Researcher: The target is a bacterial ComF family protein: MNLIKTLLDLIFPLECRICKKTLAAGNLTYICPECFTRIRFIKEPYCLKCGRPLRPFENRVCKNCQKEKRFFKKICSVGLYQGVMREAILLLKYQKVKALISPLGKLLLKYCQENLKMNDFDLVLPVPLYRSKRREREFNQAEVFARMIAEHYSLPLFQKNLLRIRDTRTMSGLNPEERRRNVKDAFLVKRKEEVKNRRILLIDDICTTGATVDECCKVLLTAGAKEVTILTLARTS

The starting binder is a nanobody, numbered sequentially along its chain: QVQLVETGGGLVQPGGSLRLSCTASGFTSSFFNATWYRQAPGKQRELVAVISEVLGYINYTDSVRGRFTISRDNTKNMVYLQMNSLKPEDTAVYYCNVDNDGSWGQGTQVTVSS

Where does it sit?

Modeller: Structures and binding outcomes here are all computed predictions, not measurements. The target offers helical surfaces at Pro33 to Thr37 and Pro103 to Asn115, plus a loop carrying Arg40, Phe41, Lys43 and Glu44. The binder meets these with all three CDR loops.

Researcher: Taking the best design so far as the parent, which binds more tightly, the parent or a mutant with Asn59Phe and Asn100Gly?

Modeller: The mutant, by prediction, so both edits carry forward. In CDR2, Asn59 only grazes target Glu34, whereas Phe59 rests against target Pro33, a natural partner for an aromatic ring. In CDR3, Asn100's contacts with target Arg38 give way to a hydrogen bond from Gly100's backbone to target Arg40. Either edit could be responsible.

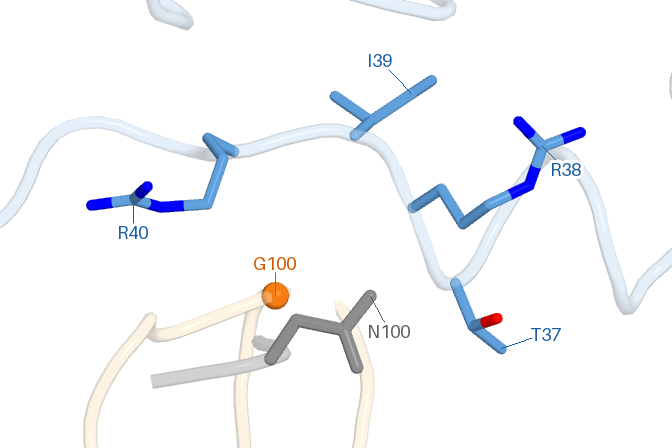
Asn100Gly near target Arg38 and Arg40, with old side chains gray, new ones orange and target residues blue. In every panel, a dashed line is a polar contact in that particular model; the text counts only contacts that most of the models share.

Researcher: Would Ser29Thr with Val50Glu be worth keeping?

Modeller: No, predicted binding declines sharply, and the mutant has no reliable placement. Ser29 in CDR1 hardly reaches target Asn115, but Val50 in CDR2 sits against target Thr37. Burying a charge there is the likelier problem, though the edits are not separated.

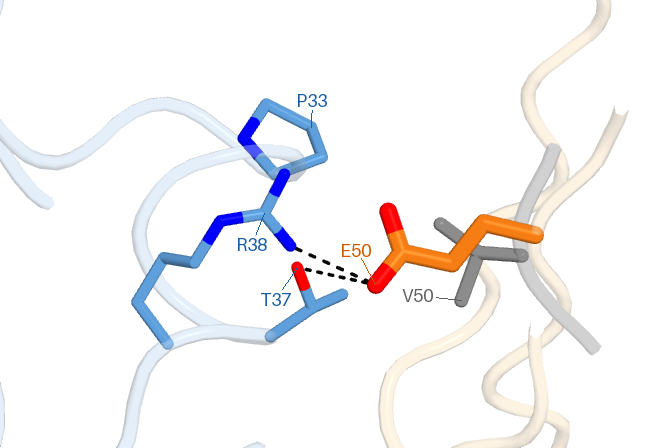
Val50Glu with target Pro33, Thr37 and Arg38.

Researcher: Does Val98Leu bind more tightly or more loosely than the parent?

Modeller: More loosely, in the prediction. Neither side chain at this CDR3 position keeps a steady hold on the target. Binder Ser52 loses contact with target Phe36, but the contacts don't explain why.

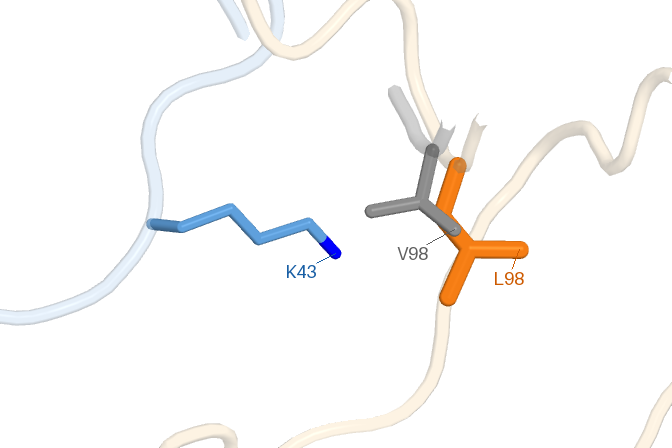
Val98Leu with target Lys43.

Researcher: How would you categorise Glu53Asp with Val54Tyr?

Modeller: As strongly affinity-reducing in the prediction, with no trustworthy arrangement of the complex. In CDR2, Glu53 has no lasting target contact, while Val54 nestles against target Lys106, Leu107 and Lys110. Tyrosine may be too bulky to fit against that helix.

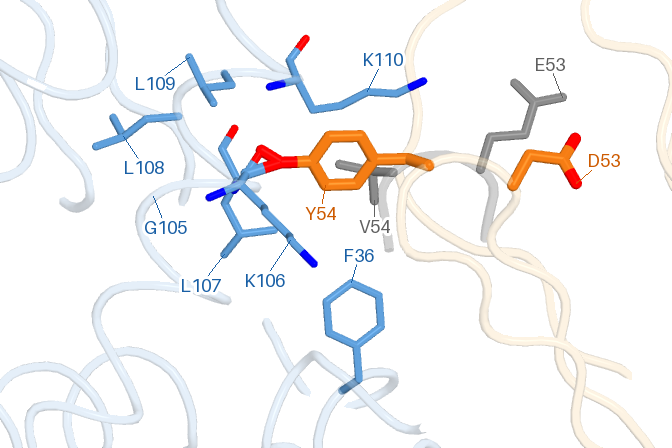
Val54Tyr and Glu53Asp with target Phe36, Lys106, Leu107 and Lys110.

Researcher: Would Ser30Ala with Tyr57Ser disrupt binding?

Modeller: Yes, it is expected to weaken. In CDR1, Ala30 replaces serine's hydrogen bond to target Glu114 with packing, and bonds to target Lys43 through its backbone. In CDR2, Tyr57 covers target Thr29 and Pro33, while the short Ser57 holds neither. Losing the ring plausibly outweighs a new salt bridge from binder Glu53 to target Lys110.

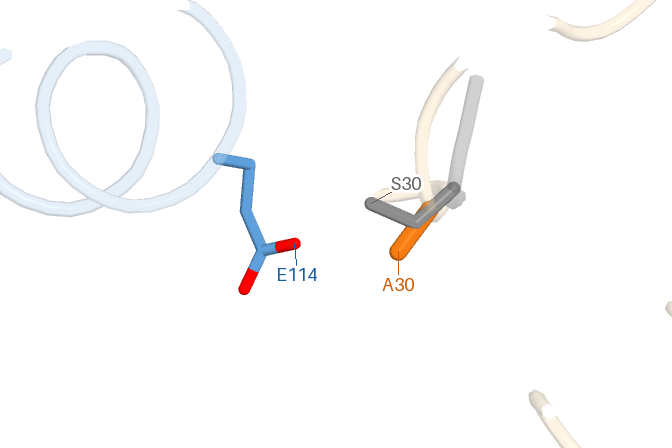
Ser30Ala with target Glu114.

Researcher: Which binds more tightly, the parent or the mutant with Gly100Gln and Gly102Thr?

Modeller: The parent is predicted to. Gln100 leans on target Arg38 but gives up glycine's backbone bond to target Arg40, which residue 102 only brushes, before and after. The backbone bond between binder Asp99 and target Phe41 also goes. Perhaps CDR3 needs glycine's flexibility to lie along this loop.

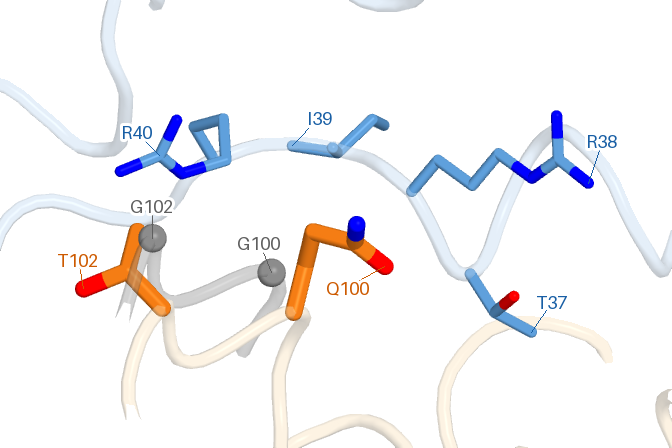
Gly100Gln and Gly102Thr with target Arg38, Ile39 and Arg40.

Researcher: Is Val50Ser with Asp99Tyr worth adopting?

Modeller: No, computed binding falls steeply, and the binder's position becomes uncertain. In the parent, Val50 contacts target Thr37, and Asp99 lies against target Phe41 and Lys43. Serine offers less nonpolar surface, and tyrosine puts a bulky ring where an acid faced lysine. Either could be costly.

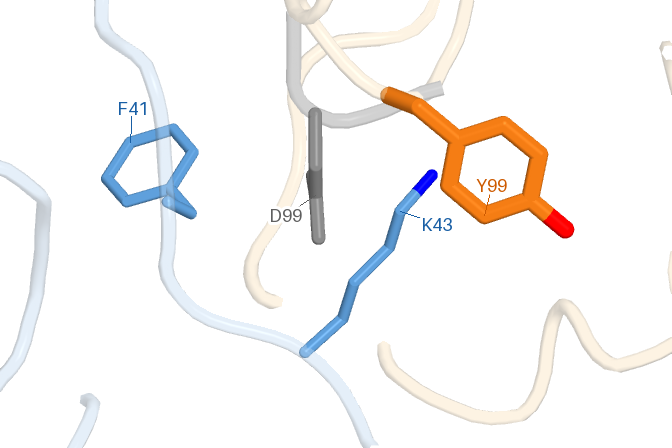
Asp99Tyr with target Phe41 and Lys43.

Researcher: Is binding tighter or looser with Leu55Asp?

Modeller: Much looser, as modelled, with no dependable docking. Leu55 in CDR2 fits among target Thr29, Phe36 and Lys106. Aspartate might seem suited to the lysine, but the result suggests this spot needs hydrophobic packing and penalises a buried charge.

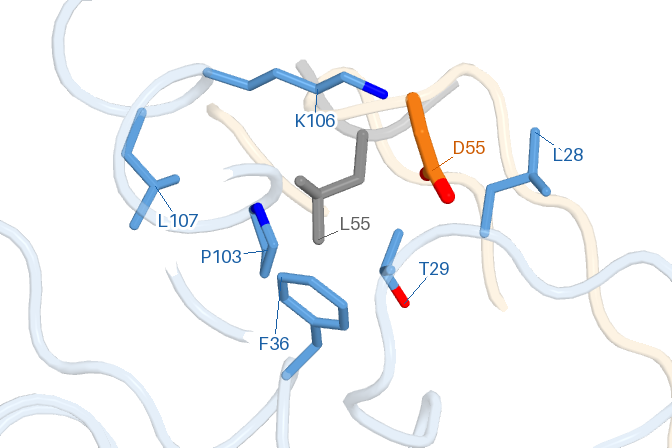
Leu55Asp with target Thr29, Phe36, Pro103 and Lys106.

Researcher: Which category fits Phe31Leu with Tyr57Met?

Modeller: Predicted affinity-reducing. Residue 31 in CDR1 only skims the target in either form, though binder Thr28 loses its hydrogen bond to target Glu44. Met57 keeps target Pro33 but lets go of target Thr29, as serine did. That hints that reaching Thr29 matters, although neither edit at 57 comes alone.

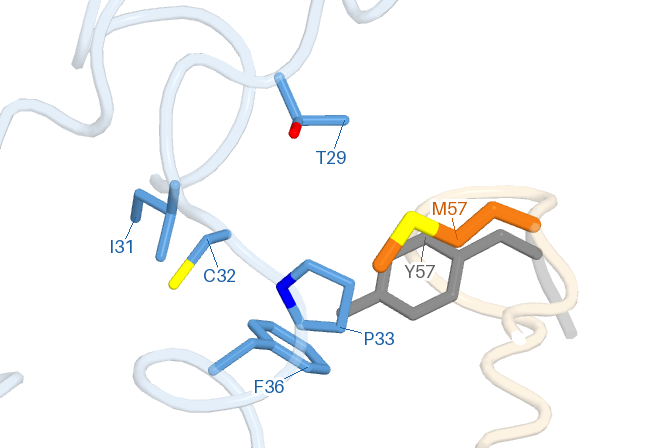
Tyr57Met with target Thr29, Pro33 and Phe36.

Researcher: Would Gly102Asp disrupt binding?

Modeller: No, it enhances predicted binding and joins the parent. Where glycine scarcely reaches target Arg40, Asp102 lies against it and forms a salt bridge. Binder Thr28 and Ser29 also gain hydrogen bonds to target Glu44 and Lys43, respectively. This lone edit earns the credit, most likely through charge pairing.

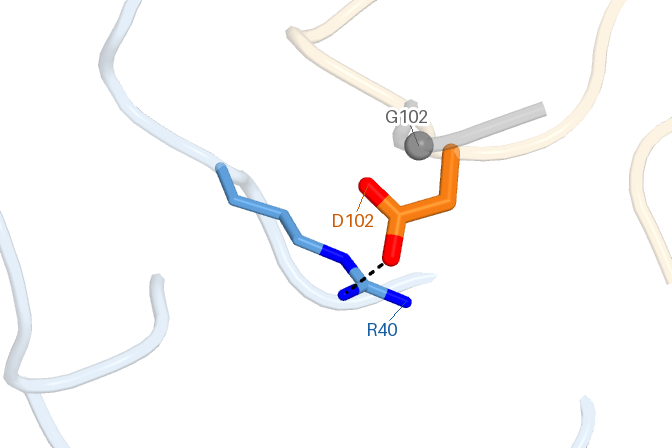
Gly102Asp with target Arg40.

Researcher: Which holds the target more tightly, the parent or Asp99Gln with Gly100Tyr?

Modeller: The parent, by a wide predicted margin. Asp99 now has a salt bridge to target Lys43 and a backbone bond to target Phe41, and neutral Gln99 keeps neither. Tyr100 adds packing on target Thr37 and Arg38, but binder Val2 and Phe27 come away from Lys43. Both the lost charge and the added bulk may unsettle this edge.

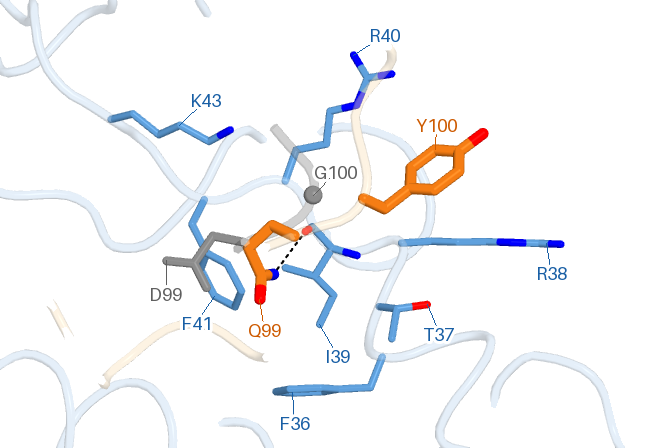
Asp99Gln and Gly100Tyr with target Thr37, Arg38, Phe41 and Lys43.

Researcher: Would Phe32Tyr with Tyr57His be worth keeping?

Modeller: Yes, modelled binding improves, and both enter the parent. In CDR1, Tyr32 retains phenylalanine's packing on target Phe41, Val78, Leu107 and Lys110, dropping Tyr111 but adding a hydrogen bond to Leu107's backbone. His57 still covers target Pro33 and Phe36, and now hydrogen-bonds to target Thr29 and the Ile31 backbone. Each keeps a ring while adding polar bonds, so either may drive the gain.

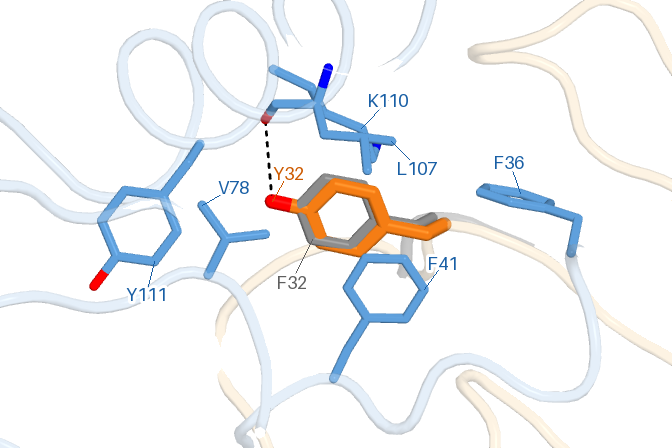
Phe32Tyr with target Phe41, Val78, Leu107, Lys110 and Tyr111.

Researcher: Does Ser30Gly with Glu53Asp tighten or loosen binding?

Modeller: Neither; it is predicted to bind about as well, so the parent stays. Gly30 loses serine's side-chain hydrogen bonds to target Lys110 and Glu114, but keeps its backbone bonds to target Lys43 and Glu114. Residue 53 still has no stable contact. Glu53Asp being tolerated here points to Val54Tyr as the cause of that earlier collapse.

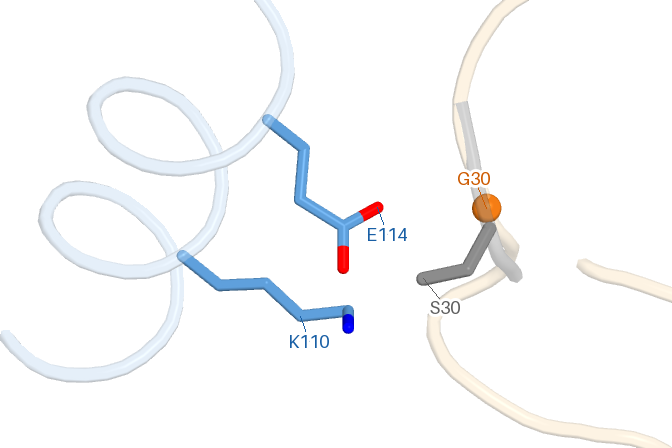
Ser30Gly with target Lys110 and Glu114.

Researcher: How would you categorise Ser30Gly with Asp101Thr?

Modeller: Affinity-neutral by prediction, leaving the parent unchanged. Gly30 again keeps its backbone bonds, and residue 101 in CDR3 has no consistent target contact either way. Binder Gln1 loses a backbone bond to target Glu44 at no evident cost. Serine 30 seems dispensable, which casts further suspicion on Tyr57Ser in the earlier Ser30Ala pair.

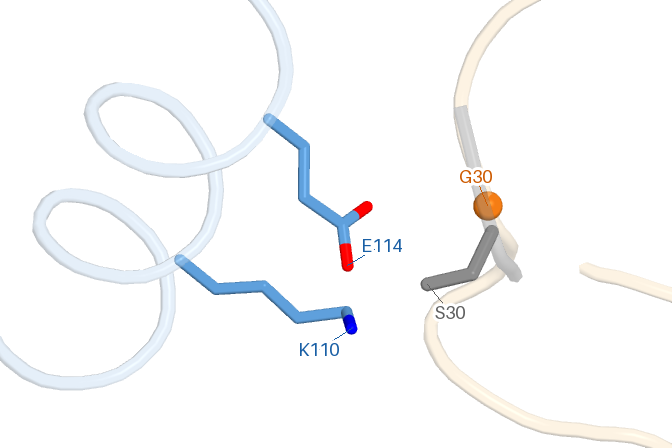
Ser30Gly with target Lys110 and Glu114.

Researcher: Which design is best overall?

Modeller: The one carrying Phe32Tyr, Tyr57His, Asn59Phe, Asn100Gly and Gly102Asp. It is predicted to bind far better than the start, with a confidently modelled interface. Its sequence is: QVQLVETGGGLVQPGGSLRLSCTASGFTSSFYNATWYRQAPGKQRELVAVISEVLGHIFYTDSVRGRFTISRDNTKNMVYLQMNSLKPEDTAVYYCNVDGDDSWGQGTQVTVSS

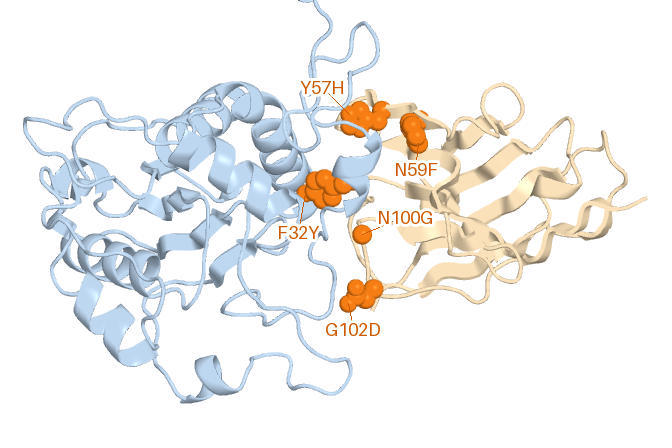
The final complex, with the target pale blue, the binder pale orange and side chains that differ from the start as orange spheres.

Researcher: What does this target want from a binder?

Modeller: The predictions favor a nonpolar centre in CDR2: valine at binder position 50 against target Thr37, and compact Val54 with Leu55 against target Phe36 and the Lys106 helix. Around it they favor rings: tyrosine at 32 reaching target Leu107's backbone, histidine at 57 bonding to target Thr29, and phenylalanine at 59 over target Pro33. In CDR3 they favor aspartates at 99 and 102, facing target Lys43 and Arg40, with glycine at 100. Positions 30, 53 and 101 appear to tolerate some change.

They argue against charge at 50 or 55, bulk at 54 or 100, leucine at 98, and losing the ring at 57 or the acid at 99. Only Gly102Asp, Leu55Asp and Val98Leu are seen alone, so the other preferences are inferred from paired edits.